Interviewer: The target is an FtsK gamma domain-containing protein from Actinomycetes: MSARGDRDAFLTFFAQGLAAAATATREQMLALARVQEDLVEEVRASSLSSAHAVDLVGLAVANPSFTVRTVQAEFGLSYGRANTLVGQLVDLGLLQLVSPGTHPRRFTAPRVLQVLLAGSPTQRSV

The starting binder is a nanobody, numbered sequentially along its chain: QVQLQESGGGLVQAGGSLRLSCAASGSSIDNVRTGWYRQAPGKQREFVAISKGTRIVYAGSVKGRFTISRDNAKNTVYLQMNSLEPEDTAVYYCNVVPDMLEYWGQGTQVTVSA

Backbone model:
């Protein structure tokens, strides 16, 4: 009395679960790519002249939460220049401060965060 | 939560004008990122106009023809569309981001006939 078909049924069930997870991941990656394209186009249509403005969009897509020091380190900028760049994207509404009054200040792109939350089983607490 | 109600879409001849409205409830739009996006069938969604505070940005394809505005007392965002062309045919969506969450309207169809 061996479970001759149970291993095949398990492997089929496992493969189906893996395929569903991969599909969901692909859809989230495509949605993030769409958000990045939208944000880059918005930056390019704006009056911003900084060479790093498009790069900061890329950083925000890759890092759901970041600080001015993150931007400083990534782009090799002074703190003041990094802070100004972040502020410019906040002024456009592409970035927002996550928790006013906390230190260090953390920023996110709300449209990026929305994609991550929509594709995750994690529920936002009210 | 925030709810958006769009109106003003329809059928118009090339060269014509339409004014879209997006009435928001559940949150003030004062100093909130608001915008209009559009999507034609089979194409990628694209931004049309974005407003936050005194800053306004237009997509190059609509600059000079479209005007975004807002009335904070009515909590409403507008898109005045002039000199419409068939290429402007799309579903137009209102978008607001009052804090960390973004909200979308259901869309209003704009069809521009030659």

Where do they meet?

Designer: All the structures and binding outcomes here are computed, and none is measured. The site includes a largely acidic helical stretch of the target, with Asp38, Glu41 and Glu42, which faces the binder's framework and Arg33 in CDR1. The binder's CDR2 reaches the target's Asp91, Leu92 and Gly93, while CDR3 lies against its Gln96, Val98, Pro110, Arg111 and Gln114.

Interviewer: Does the variant with Glu102 to Met, in CDR3, bind less well than the starting design?

Designer: Yes, it is predicted to bind less well. The binder's Glu102 rests against the target's Arg111 and Gln114, forming a salt bridge with the first and a backbone hydrogen bond with the second. Methionine cannot pair with a charge, and the variant has no reliable placement on the target. This particular design may depend on that pairing, and it remains the current lead.

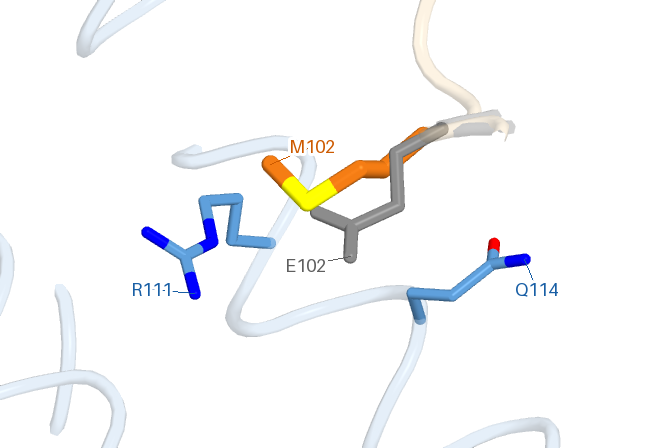
Glu102 to Met laid onto the earlier pose, with the old side chain gray, the new one orange, and the target's Arg111 and Gln114 blue. Throughout, dashed lines are the polar contacts of just the one model drawn; some don't hold up in repeat predictions, and the text doesn't count them.

Interviewer: After Arg55 to Lys, in CDR2, does the binder hold the target more or less avidly?

Designer: More avidly, the prediction says, so this becomes the current lead. Arginine lies against the target's Asp91, whereas lysine keeps the positive charge but only grazes Asp91 and Leu92. Elsewhere, the binder's Gln44 loses contact with the target's Arg34, and its Arg45 loses a backbone hydrogen bond to that residue. These contacts don't explain the gain.

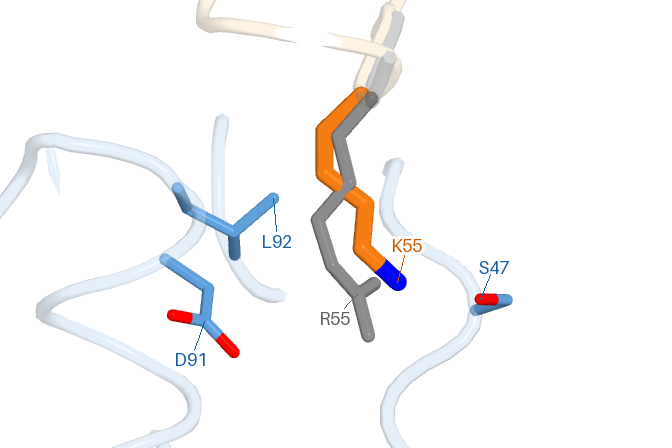
Arg55 to Lys, with the target's Ser47, Asp91 and Leu92.

Interviewer: What happens to binding if we go with Leu101 to Phe, in CDR3?

Designer: Predicted binding is roughly unchanged. Leucine just brushes the target's Gln114 and Leu117, and the larger ring settles more fully against Gln114. That extra contact brings no evident benefit, so Leu101 stays.

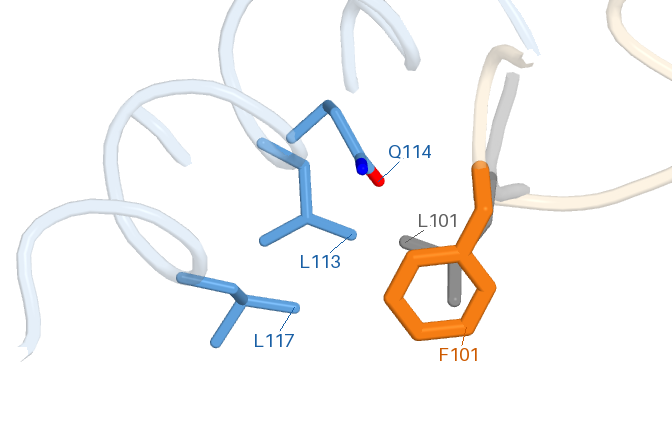
Leu101 to Phe, with the target's Leu113, Gln114 and Leu117.

Interviewer: What's the verdict on Glu102 to Met, now with Lys55 in place?

Designer: Unfavourable, with far weaker predicted binding. In the current lead, the binder's Glu102 still contacts the target's Arg111 and Gln114 and pairs with the arginine's charge. With methionine, the binding arrangement is again uncertain. Lys55 apparently does not make the glutamate dispensable, and the change is dropped.

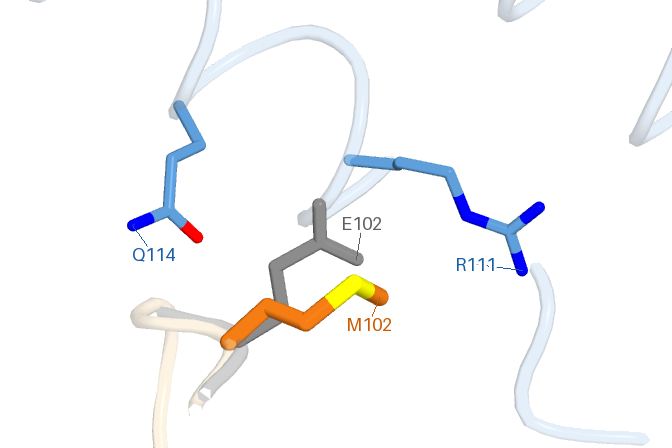
Glu102 to Met, with the target's Arg111 and Gln114.

Interviewer: Is this binder improved by Tyr58 to Asp, in CDR2?

Designer: It appears not; modelled binding is about the same. Tyrosine and aspartate differ greatly in size and charge, yet each only skims the target's Ala45. This design seems to ask little of the side chain, and the current lead keeps Tyr58.

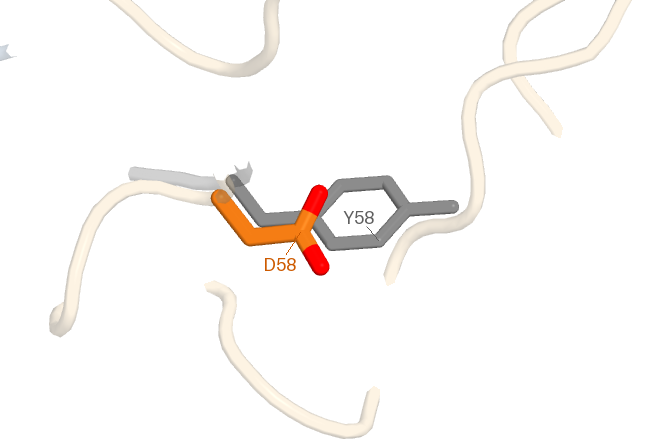
Tyr58 to Asp, with no target residue close enough to be drawn.

Interviewer: Does the Lys55 to Ile variant bind less well than the current lead?

Designer: Yes, the prediction is weaker, and Lys55 stays. Isoleucine makes fuller contact with the target's Asp91 than lysine does, but the binder's nearby Lys52 loses its contact with the target's Leu92. A branched, greasy side chain may be a poor neighbour for aspartate. Both arginine and isoleucine press more on Asp91 and fare worse than lysine, so closer contact there is not necessarily useful.

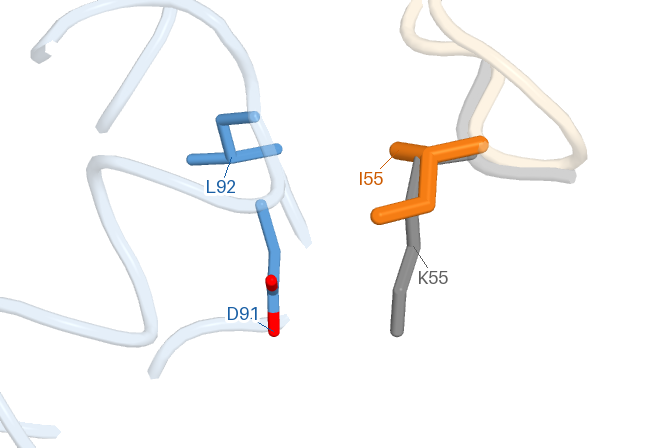
Lys55 to Ile, with the target's Asp91 and Leu92.

Interviewer: After Val97 to Ile, in CDR3, is binding more or less avid?

Designer: More avid, it seems from the model. Valine sits against the target's Pro110. Isoleucine, one carbon larger, keeps that contact and also reaches Arg111. It probably fills a little more space beside the proline ring and the arginine's hydrocarbon stem. This variant is now the current lead.

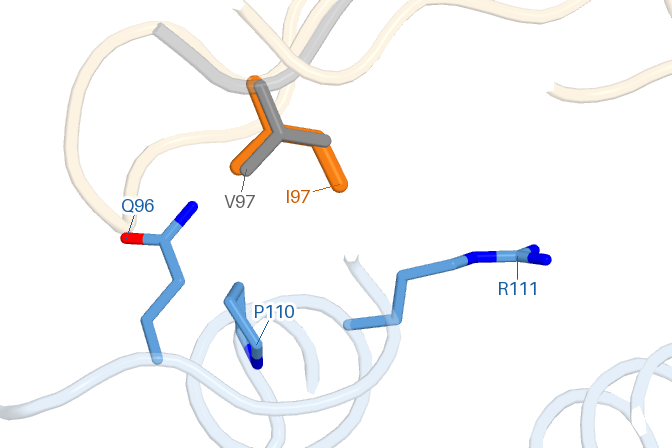
Val97 to Ile, with the target's Gln96, Pro110 and Arg111.

Interviewer: What happens if we go with Arg33 to Ser, in CDR1?

Designer: Predicted binding gets much weaker. The binder's Arg33 forms a salt bridge with the target's Glu42 and lies against Gly93, though it also sits near the like-charged Arg111. Serine has neither the reach nor the charge, and no dependable pose emerges. I infer that the arginine's contacts outweigh any repulsion, and it stays.

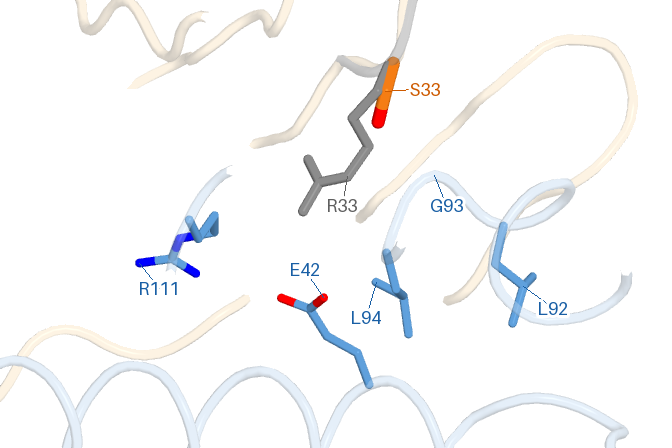
Arg33 to Ser laid onto the earlier pose, with the target's Glu42, Leu92, Gly93, Leu94 and Arg111.

Interviewer: What's the verdict on Ile50 to Asp, in CDR2?

Designer: Strongly unfavourable for predicted binding, so it is discarded. The binder's Ile50 nestles against the target's Glu42. Aspartate would remove a hydrophobic surface and put one negative charge beside another, which may be why the variant cannot be placed with any certainty.

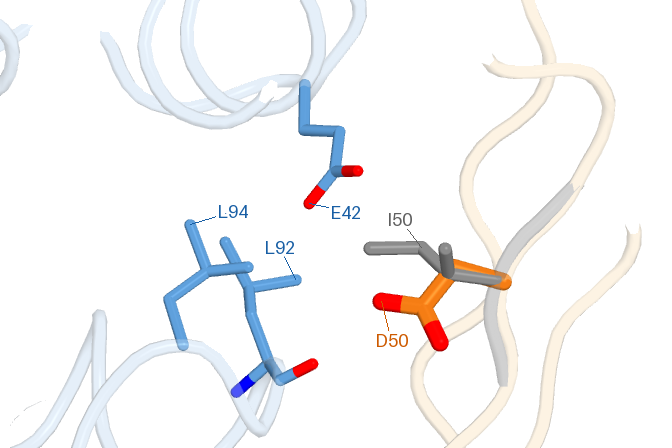
Ile50 to Asp laid onto the earlier pose, with the target's Glu42, Leu92 and Leu94.

Interviewer: Is the binder improved by Leu101 to Val?

Designer: It appears not; expected binding hardly moves. Both side chains make only glancing contact with the target's Gln114. With phenylalanine also neutral, size seems to matter little among the hydrophobic residues tried here. Leu101 remains.

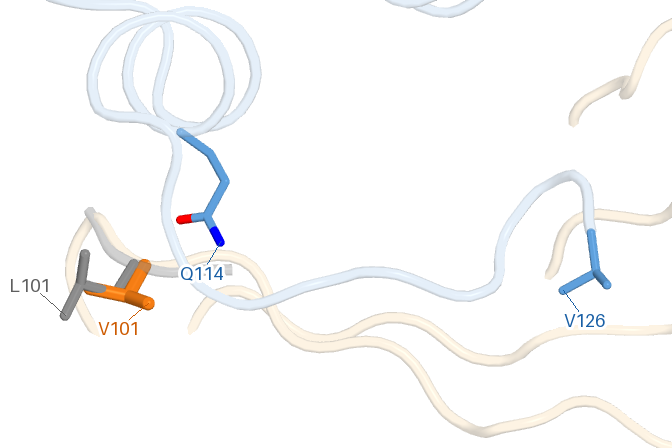
Leu101 to Val, with the target's Gln114 and Val126.

Interviewer: Does the Glu102 to Trp variant bind less well than the current lead?

Designer: Yes, far less well in the prediction. Glutamate touches the target's Arg111 and Gln114 and makes its salt bridge to Arg111, whereas tryptophan leaves the pose in doubt. The bulky ring may fit badly, or this design may still need the charge; the result cannot separate the two. Glu102 is kept.

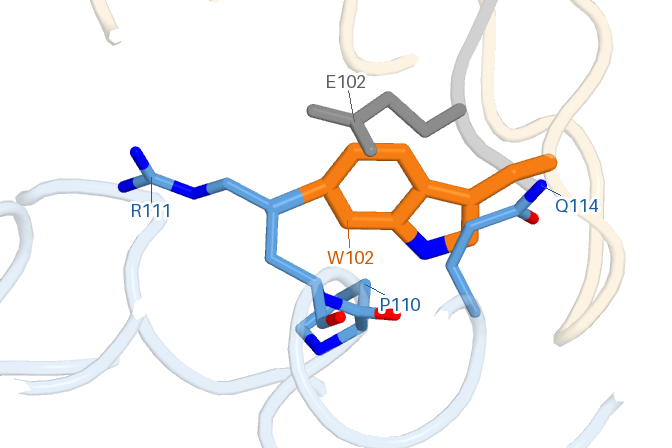
Glu102 to Trp, with the target's Pro110, Arg111 and Gln114.

Interviewer: After Ile50 to Leu, does it bind more or less avidly?

Designer: More avidly, by the computation, making this the current lead. Leucine touches the target's Glu42 just as isoleucine does, but contacts shift elsewhere. The binder's Phe47 gains a backbone hydrogen bond to the target's Glu41, and its Arg45 now leans against the target's Arg34. Its Glu46 also comes near the like-charged Glu41. Meanwhile, the binder's Tyr37 loses its hydrogen bond and other contact with the target's Arg111, and Glu102 no longer rests against Gln114. Leucine's different branching may let the framework seat better along the acidic helix.

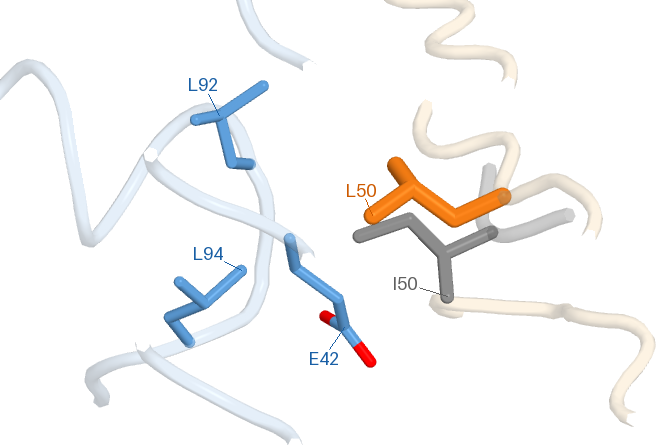
Ile50 to Leu, with the target's Glu42, Leu92 and Leu94.

Interviewer: What happens if we go with Glu102 to Met in this design?

Designer: Predicted binding improves, and the variant becomes the current lead. The salt bridge goes, but methionine keeps the contact with the target's Arg111 and the backbone hydrogen bond to Gln114. Its flexible, nonpolar chain may suit the arginine's stem. Ile97 and Leu50 have both arrived since this change last fared badly, and both alter contacts with Arg111. They may make the charge pair unnecessary, but I can't say whether it takes one or both.

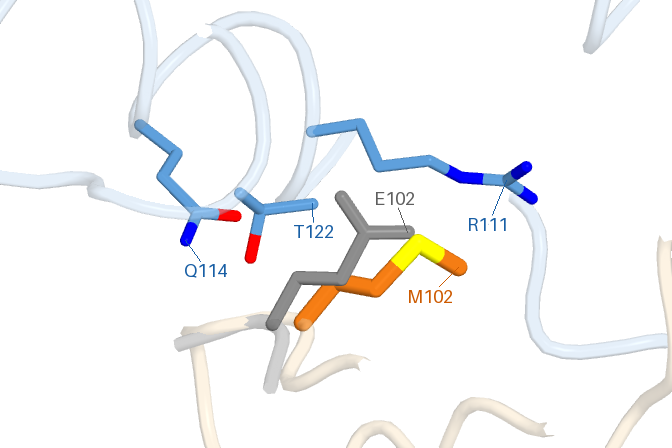
Glu102 to Met, with the target's Arg111, Gln114 and Thr122.

Interviewer: What's the verdict on Tyr103 to Pro, in CDR3?

Designer: Unfavourable, with much weaker modelled binding, so Tyr103 stays. The tyrosine has no consistent contact with the target, yet the proline variant has no trustworthy pose. The contacts offer no explanation. Tyrosine may support the loop's shape, and proline also restricts the backbone.

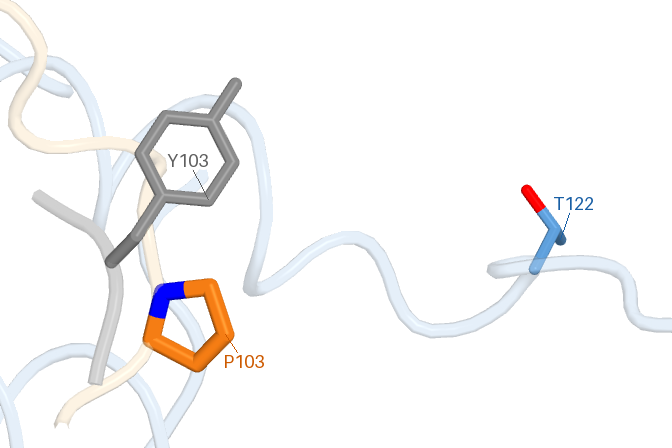
Tyr103 to Pro, with the target's Thr122.

Interviewer: Is the binder improved by Tyr103 to Asn?

Designer: It appears not; predicted binding worsens sharply, and the change is set aside. Again there is no steady target contact to lose, and again the placement is uncertain. Asparagine lacks proline's backbone restriction, so the shared problem is more likely the missing tyrosine side chain, perhaps through its role within the binder.

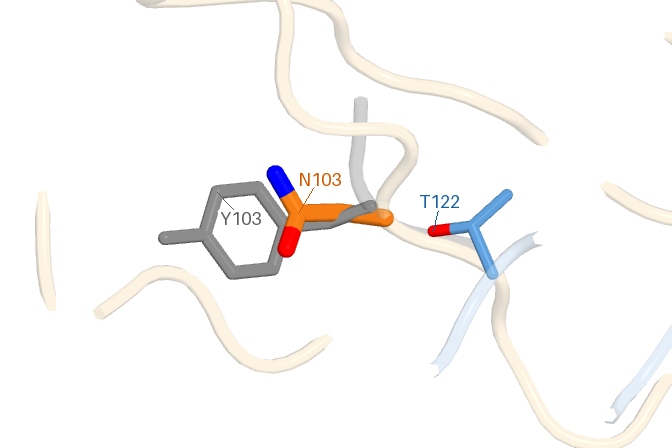
Tyr103 to Asn laid onto the earlier pose, with the target's Thr122.

Interviewer: Does Tyr58 to Asp, made in the current lead, give a variant that binds less well?

Designer: Yes, it is predicted to bind far less well, with no convincing pose, so Tyr58 is retained. Tyrosine still only skims the target's Ala45, which doesn't account for the drop. This change is neutral before Ile97, Leu50 and Met102 come in, so tolerance here seems to depend on the rest of the binder.

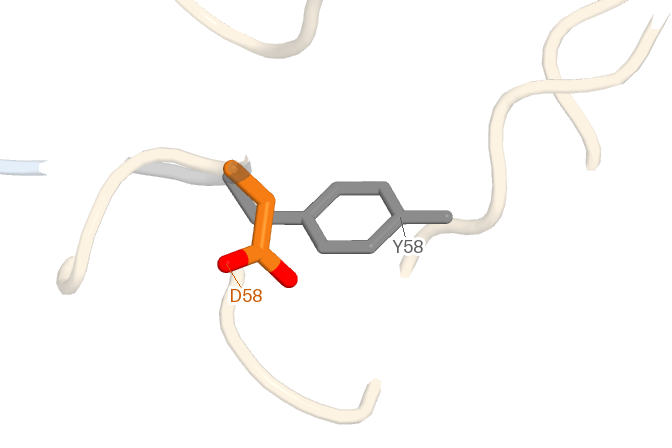
Tyr58 to Asp laid onto the earlier pose, with no target residue close enough to be drawn.

Interviewer: Which design comes out best overall?

Designer: The one combining Arg55 to Lys, Val97 to Ile, Ile50 to Leu and Glu102 to Met. It is predicted to bind far better than the start, with a confidently modelled interface: QVQLQESGGGLVQAGGSLRLSCAASGSSIDNVRTGWYRQAPGKQREFVALSKGTKIVYAGSVKGRFTISRDNAKNTVYLQMNSLEPEDTAVYYCNVIPDMLMYWGQGTQVTVSA

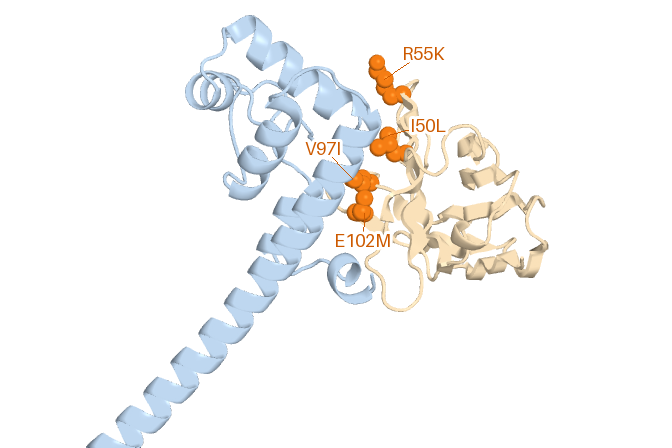
The whole final complex, with the target pale blue, the binder pale orange, and side chains that differ from the start as orange spheres.

Interviewer: What does this target want from a binder?

Designer: The predictions favour a long, positive side chain at binder position 33 and a hydrophobic one at 50, preferably leucine, both meeting the target's Glu42. The binder's Tyr37, Gln44, Arg45 and Phe47 also line that helix, and its Met100 contacts the target's Gln96, Val98, Thr108 and Pro110, though none of those binder positions is varied here.

They favour lysine at binder position 55, beside the target's Asp91 and Leu92, and isoleucine at 97, against Pro110. Position 102, facing the target's Arg111, does best with glutamate in the earlier designs and with methionine once Leu50 and Ile97 are both present. Position 101 accepts several hydrophobic sizes.

They argue against serine at 33, aspartate at 50, isoleucine at 55 and tryptophan at 102. They also favour keeping the binder's Tyr58 and Tyr103, even though these make little or no contact with the target.